The target was a DUF4494 domain-containing protein from Odoribacteraceae. Its binding site ran along a helical surface and extended onto neighboring loops and strands. The starting binder was a miniprotein of 68 residues in three helices.

Target sequence: MFNTLFYPTTMNRKEYLIAQGNVQKDVSALAETLKTQLAVFPEAIKVGEELKVIGFKGETLNDLYLICTRGEDEEVYELKYTILTRKSQDGLTTPSEIPCNETVQEKYKDKLQFIYSIAKNMFVPALVELLLDKTIVLAGEKEVPATFHGVATKTKIKKFALIME

Starting binder: SSELEDFAEMLSAESGSGSSSGRRRRMRRILYAAIRLLRRLIRSDISPELRAQVKEPLAKAFELLSRV

In silico complex, binder last:
Amino acid sequence: MFNTLFYPTTMNRKEYLIAQGNVQKDVSALAETLKTQLAVFPEAIKVGEELKVIGFKGETLNDLYLICTRGEDEEVYELKYTILTRKSQDGLTTPSEIPCNETVQEKYKDKLQFIYSIAKNMFVPALVELLLDKTIVLAGEKEVPATFHGVATKTKIKKFALIME
Amino acid sequence: SSELEDFAEMLSAESGSGSSSGRRRRMRRILYAAIRLLRRLIRSDISPELRAQVKEPLAKAFELLSRV
């Protein structure tokens, strides 16, 4: 190993090591803050989990949120509408290509209408009429490769369904 | 480095509920900025040990972004 540390052109080794130590401290503080935020921010919706749509926020499709309740405690959960229609970055995976989970399919049988399909080309007022006071379910999901800011990671494409009565 | 501390403070100030659309929008904006800075740090002249340490907050930032 030639060097584990490099000197900036205007900085001696001692100053460089101090600067690197300061960056390490700041990185650790950010990591701890992110851990804290993750611990208190609502967990992701699970496959088979129902959401009852009780309201809406936003005026355009890009800023629309479904105000839902989840679980026996009727915890409020804000679901961004674009999550219901999101495709993979390469466009090869859409909600329509994701299979419905077998347990969900057996539970609801022919009562499912998949939202990606039925909400196509709808404006906000039509979506409100379609979904308000209805129950939706996460019927399936698929983890796909994604790149954000040049970093390879993974994301989930989600298949939501409206439960018909 | 002071930018990293600013991002941590800004995220803490937005803590608690993700129920407000304005709060969610600000959090996304902060997270994207933090991700860009962390990527620059990984590409910079830092030790292998520090470069490995940056990967954790980067992954956590992407996870939080997926929840916001």
């Amino acid at each position: 190993m030639f060097n584990t540390l490099f000197y900036p052109t205007t900085m001696n080794r001692k100053e460089y090591l101090i600067a690197q130590g300061n960056v390490q401290k700041d990185v650790s503080a950010l990591a701890e803050t992110l851990k804290t935020q993750l611990a208190v921010f609502p967990e992701a919706i699970k496959v088979g989990e129902e959401l009852k749509v009780i309201g809406f926020k936003g005026e355009t499709l890009n800023d629309l949120y479904l105000i839902c309740t989840r679980g026996e405690d009727e915890e409020v959960y804000e679901l961004k509408y674009t999550i219901l229609t999101r495709k993979s970055q390469d466009g090869l995976t859409t909600p329509s290509e994701i299979p419905c989970n077998e347990t969900v399919q057996e539970k609801y049988k022919d009562k499912l209408q998949f939202i990606y399909s039925i909400a196509k080309n709808m404006f906000v007022p039509a979506l409100v009429e379609l979904l308000l006071d209805k129950t939706i379910v996460l019927a399936g999901e698929k983890e796909v490769p994604a790149t954000f800011h040049g970093v390879a990671t993974k994301t989930k494409i989600k298949k939501f369904a409206l439960i018909m009565e | 480095s002071s930018e990293l501390e600013d991002f941590a403070e800004m995220l803490s100030a937005e803590s608690g509920s993700g129920s407000s659309s304005g709060r969610r929008r600000r959090m996304r904006r902060i997270l994207y900025a933090a991700i860009r800075l962390l990527r620059r740090l990984i590409r910079s002249d830092i030790s292998p040990e520090l470069r490995a340490q940056v990967k954790e907050p980067l992954a956590k930032a992407f996870e939080l972004l997926s929840r916001v």

All structures and outcomes were computed, with each effect inferred from a predicted complex rather than measured. Each trial changed the best binder so far, called the baseline. Residues belong to the binder unless marked as the target's.

## Trial 1: Position 53

Q53->T shortened a helix 3 residue that lay against target Q24 and hydrogen-bonded to it. When it was introduced, predicted binding held steady, and the baseline stood. Threonine only grazed target Q24, V27 and S28, suggesting that the hydrogen bond was dispensable.

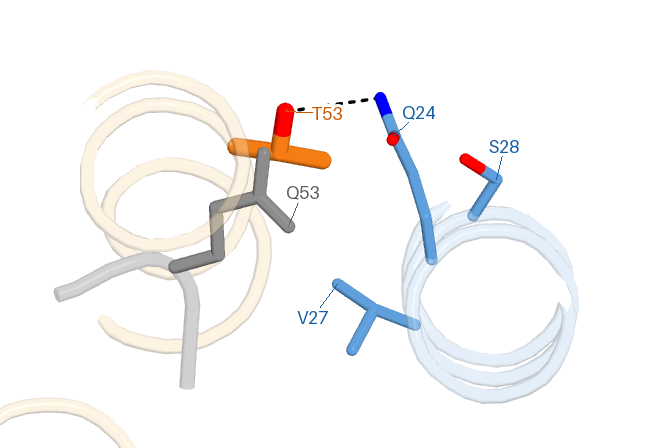
Q53->T beside target Q24, V27 and S28, with the old side chain gray, the new one orange and target residues blue. Throughout, dashed lines are the polar contacts of just the one model drawn; the text follows the consensus of the predictions, so the two can differ.

## Trial 2: Position 12

S12->L replaced a helix 1 serine that brushed target T33 and Q37. The result was an improvement in predicted binding, and the change was kept. Leucine rested on target T33, perhaps covering its methyl group, while L41 gained contact with target F6.

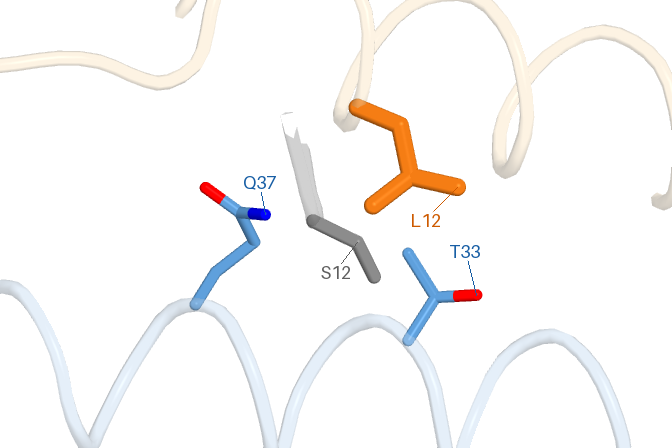
S12->L beside target T33 and Q37.

## Trial 3: Positions 8, 39 and 57

A8->W/R39->I/P57->V altered all three helices. A8 had touched target L30 and T33, R39 had hydrogen-bonded to the backbone of target A152, and P57 had rested on target V27 and A31. With these changes in place, modelled binding was weaker, and they were discarded.

Tryptophan found no stable contact, isoleucine traded the hydrogen bond for packing on target V151, and valine added target L30. Y32 also lost target H149 and V151. No single change could be blamed.

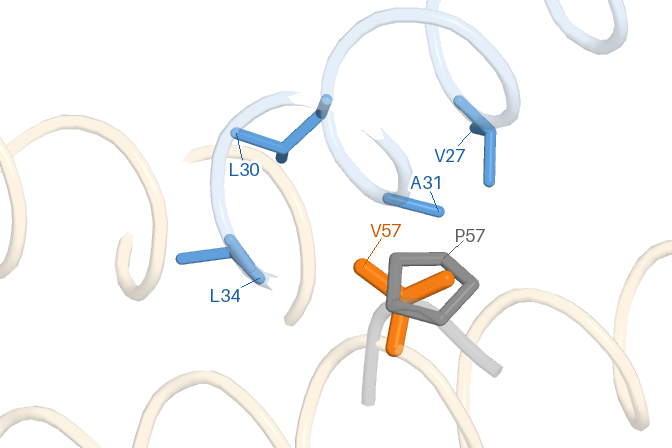
P57->V beside target V27, L30, A31 and L34.

## Trial 4: Position 45

D45->N removed the charge from a loop residue that touched target Y7 and hydrogen-bonded through its backbone to target Y16. It produced a loss in predicted binding and was dropped. Asparagine only skimmed target L5, Y7 and Y16, so the aspartate may have helped position the loop.

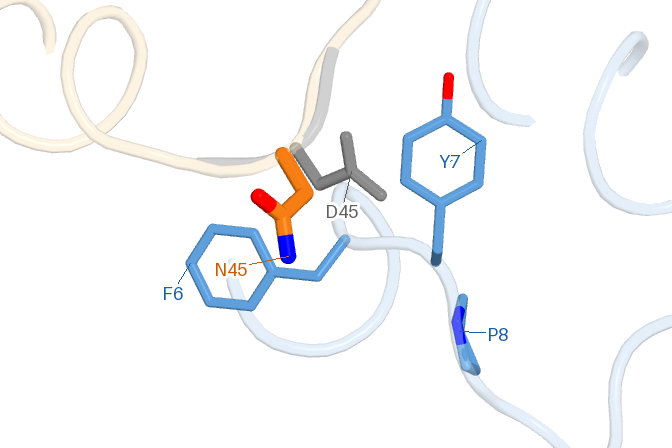
D45->N beside target F6, Y7 and P8.

## Trial 5: Positions 53 and 57

Q53->K/P57->V replaced the hydrogen-bonding partner of target Q24 and the proline lying on target V27 and A31. When the pair was introduced, predicted binding improved, giving a new baseline.

Lysine made only glancing contacts, whereas valine reached target L30 as well as V27 and A31. Fuller hydrophobic packing and the removal of a proline from helix 3 were plausible explanations, although neither change was tested alone.

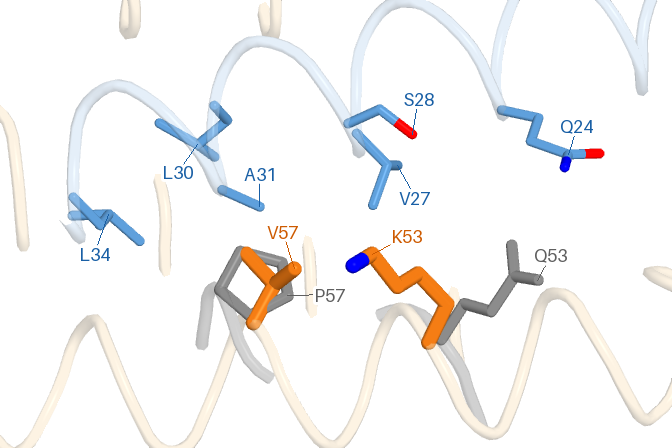
P57->V and Q53->K beside target Q24, V27, S28, L30, A31 and L34.

## Trial 6: Positions 8, 44 and 46

A8->E/S44->K/I46->L changed helix 1 and the loop before helix 3. A8 had packed against target L30 and S44 against target F6, while I46 had grazed target L5, Y16 and Q20. The result was a large loss of predicted binding, and the set was rejected.

The binder shifted. Glutamate scarcely reached target A29, lysine had no lasting partner, and leucine remained peripheral. Replacing small residues with long, charged ones beside hydrophobic surfaces may have been costly.

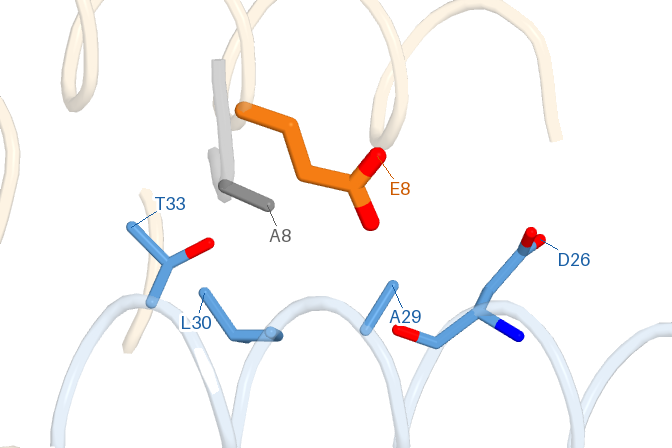
A8->E beside target D26, A29, L30 and T33.

## Trial 7: Position 60

K60->I replaced a helix 3 lysine that lay across target L34 and L38. With isoleucine in place, computed binding was weaker, so the baseline stood. The new side chain kept target L34 but exchanged L38 for K35. That exchange alone did not clearly explain the decline.

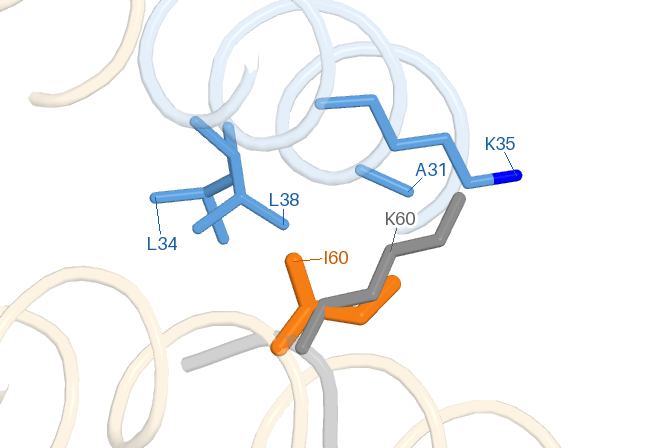
K60->I beside target A31, L34, K35 and L38.

## Trial 8: Position 41

L41->E put a charge in helix 2 where leucine had packed against target V23. It produced a large loss in predicted binding and was discarded. Glutamate still touched target V23 but lay near target D26. Like-charge repulsion and the cost of burying a carboxylate among hydrophobic residues probably both contributed.

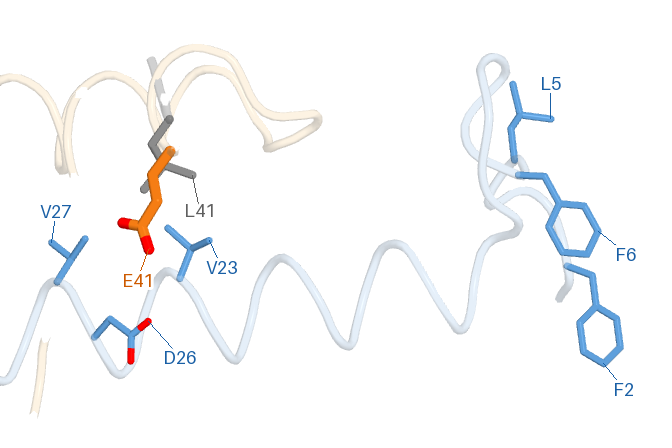
L41->E beside target F2, L5, F6, V23, D26 and V27.

## Trial 9: Positions 31, 33 and 60

L31->I/A33->K/K60->I combined two helix 2 changes with the substitution from trial 7. L31 had grazed target L34, A33 had no consistent target contact, and K60 had lain on target L34 and L38. When these were introduced, predicted binding improved, and all three were carried forward.

I60 again touched target L34 and K35, and K53 gained target S28. Neither I31 nor K33 held a target contact, yet together they turned an unfavorable change into a favorable set. The contacts did not explain this, though an effect on the binder's own helix packing was possible.

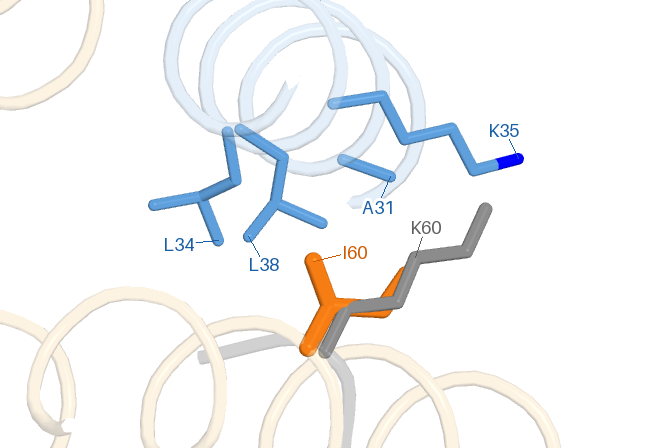
K60->I beside target A31, L34, K35 and L38.

## Trial 10: Positions 29, 39 and 41

R29->I/R39->Y/L41->F changed three helix 2 residues. R29 had rested on target H149, R39 had bonded to the backbone of target A152, and L41 had nestled among target F2, F6 and V23. The result was a sharp drop in predicted binding, and none was kept.

Isoleucine nearly lost target H149, tyrosine lay on target V151 without the hydrogen bond, and phenylalanine gained target L5 and V27 while losing F2. The added aromatic packing apparently did not make up for the lost interactions.

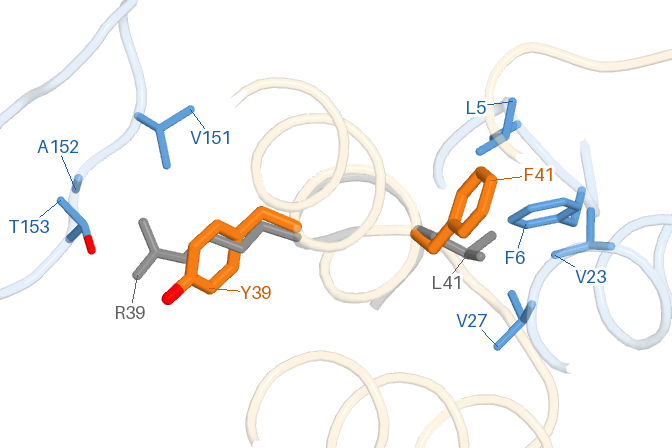
L41->F and R39->Y beside target L5, F6, V23, V27, V151, A152 and T153.

## Trial 11: Positions 21, 37 and 66

S21->W/L37->W/S66->M enlarged three side chains. In helix 2, S21 had hydrogen-bonded to target K80 and L37 had touched target F2; in helix 3, S66 had brushed target A44. With these in place, modelled binding was far weaker, and the baseline stood.

W21 lay on target D63 and Y65, W37 on target F2 and F6, and M66 barely reached target K156. The bond to target K80 disappeared, as did the contact between R67 and target P42. The added bulk may have disturbed the fit.

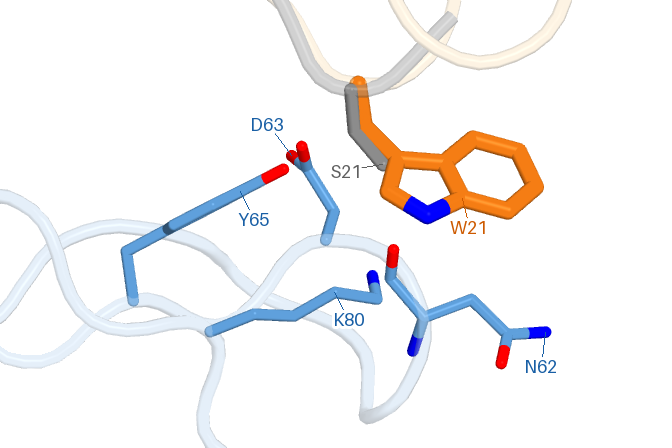
S21->W beside target N62, D63, Y65 and K80.

## Trial 12: Positions 32 and 57

Y32->H/V57->E replaced the helix 2 tyrosine covering target F148, H149 and V151, and the valine covering target V27, L30 and A31. The pair produced a large loss in predicted binding and was dropped.

Histidine kept only a hydrogen bond to target H149, glutamate lost target L30, and R39 lost its bond to target A152. Both substitutions reduced hydrophobic coverage, a likely cost that could not be divided between them.

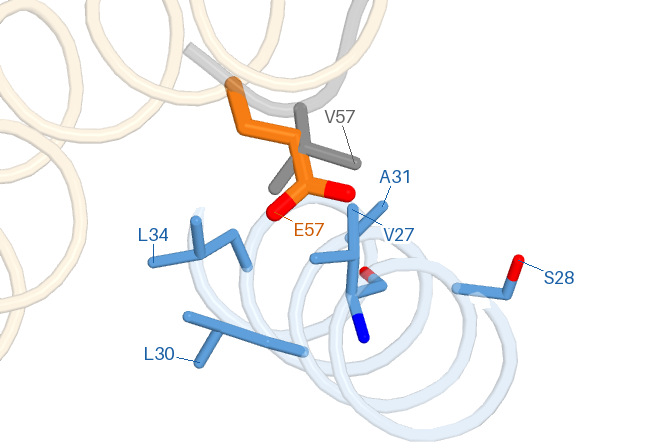
V57->E beside target V27, S28, L30, A31 and L34.

## Trial 13: Position 67

R67->A truncated an arginine at the end of helix 3 that hydrogen-bonded to the backbones of target L38 and F41 and lay along both residues, plus target P42 and E43. When it was introduced, predicted binding declined steeply, and arginine was retained.

Alanine touched only target P42. Arginine had probably anchored this end of the binder by donating hydrogen bonds to carbonyls where the target helix gives way to a loop.

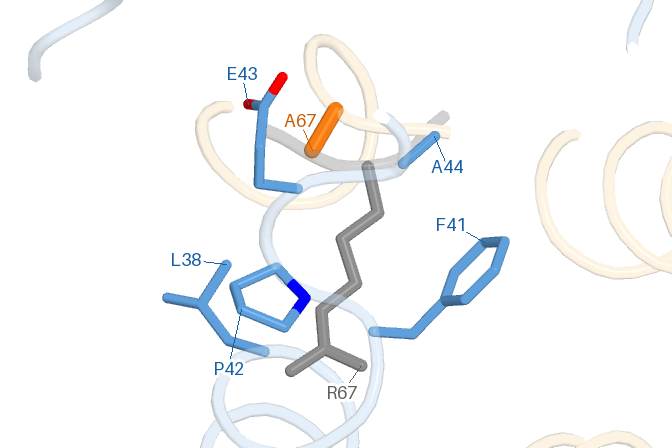
R67->A beside target L38, F41, P42, E43 and A44.

## Trial 14: Positions 32, 37 and 67

Y32->F/L37->I/R67->K made three conservative substitutions. Y32 had covered target F148, H149 and V151, L37 had touched target F2, and R67 had bonded to the backbones of target L38 and F41. The result was a large loss of predicted binding, and the set was rejected.

Phenylalanine lost target V151, isoleucine lost target F2, and R39 again released target A152. Lysine formed a salt bridge with target E43 but made neither backbone bond. Together with trial 13, this suggested that arginine's geometry mattered beyond its charge, though the other changes may have contributed.

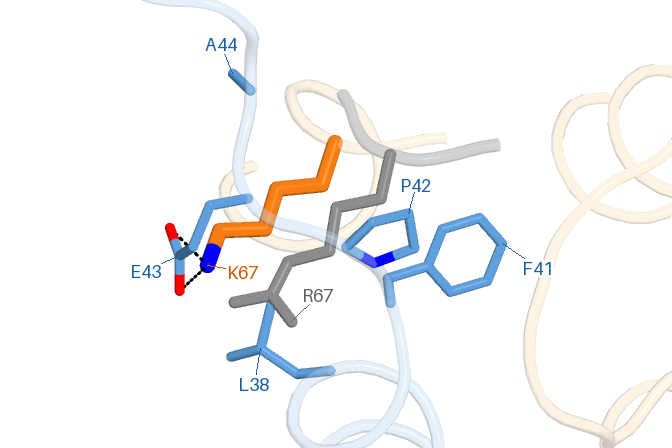
R67->K beside target L38, F41, P42, E43 and A44.

## Trial 15: Position 12

L12->S reversed the change from trial 2, removing the leucine on target T33. With serine restored, predicted binding was about the same, and the baseline kept leucine. Serine only brushed target T33 and Q37, so the earlier benefit of leucine apparently depended on the surrounding sequence.

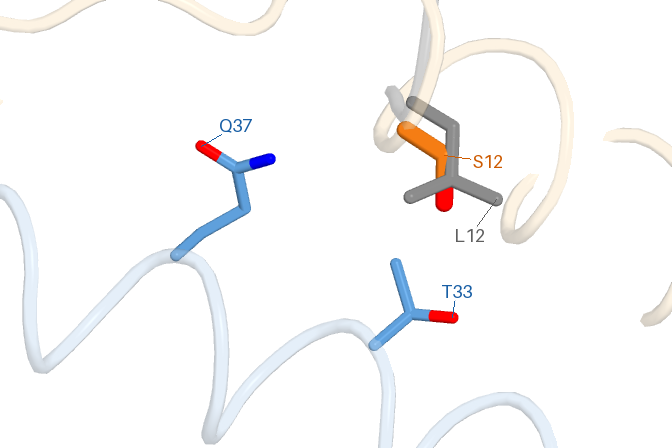
L12->S beside target T33 and Q37.

## Trial 16: Position 39

R39->E reversed the charge of the residue bonded to the backbone of target A152. It produced a large loss in predicted binding and was discarded. Glutamate, which cannot normally donate a hydrogen bond to a carbonyl, made no stable target contact. Loss of that bond may also have contributed to the declines with isoleucine and tyrosine here.

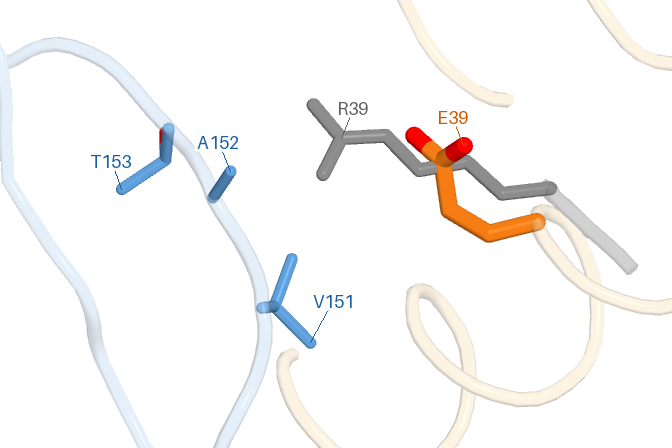
R39->E beside target V151, A152 and T153.

## The final design

The best binder came from trial 9 and carried S12->L/L31->I/A33->K/Q53->K/P57->V/K60->I. Its interface was confidently modelled, and its predicted binding was far better than that of the starting design.

Final binder: SSELEDFAEMLLAESGSGSSSGRRRRMRRIIYKAIRLLRRLIRSDISPELRAKVKEVLAIAFELLSRV

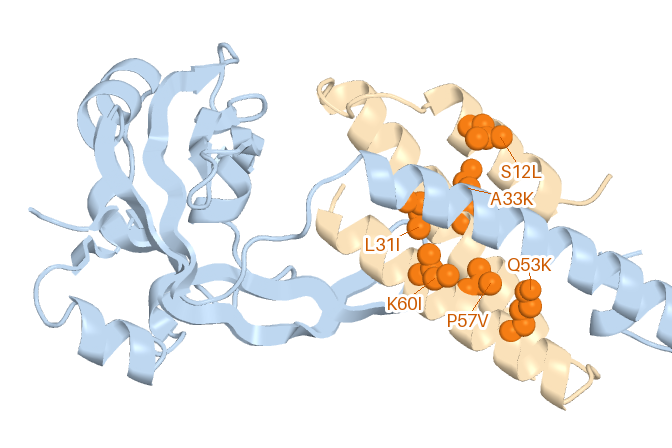
The final complex, with the target pale blue, the binder pale orange and side chains that differ from the start as orange spheres.

## What the target wants

The predictions favored a hydrophobic center flanked by hydrogen bonds to the target backbone. Single changes gave the clearest evidence for arginine at 67, bonding to target L38 and F41, arginine at 39, bonding to target A152, and leucine at 41, among target F2, F6 and V23. Aspartate was also preferred to asparagine at 45.

Combined changes pointed less directly to valine at 57 over target V27, L30 and A31, tyrosine at 32 over target F148, H149 and V151, and a small residue at 8 against target L30. Position 53 tolerated different polar side chains. Leucine at 12 helped in only one background, and isoleucine at 60 was favored only alongside I31 and K33.

The predictions argued against acidic residues on the hydrophobic surface, especially near target D26, and against replacing either backbone-binding arginine. Every set that introduced a bulky aromatic in place of a nonaromatic residue also fared worse, even when it made new contacts.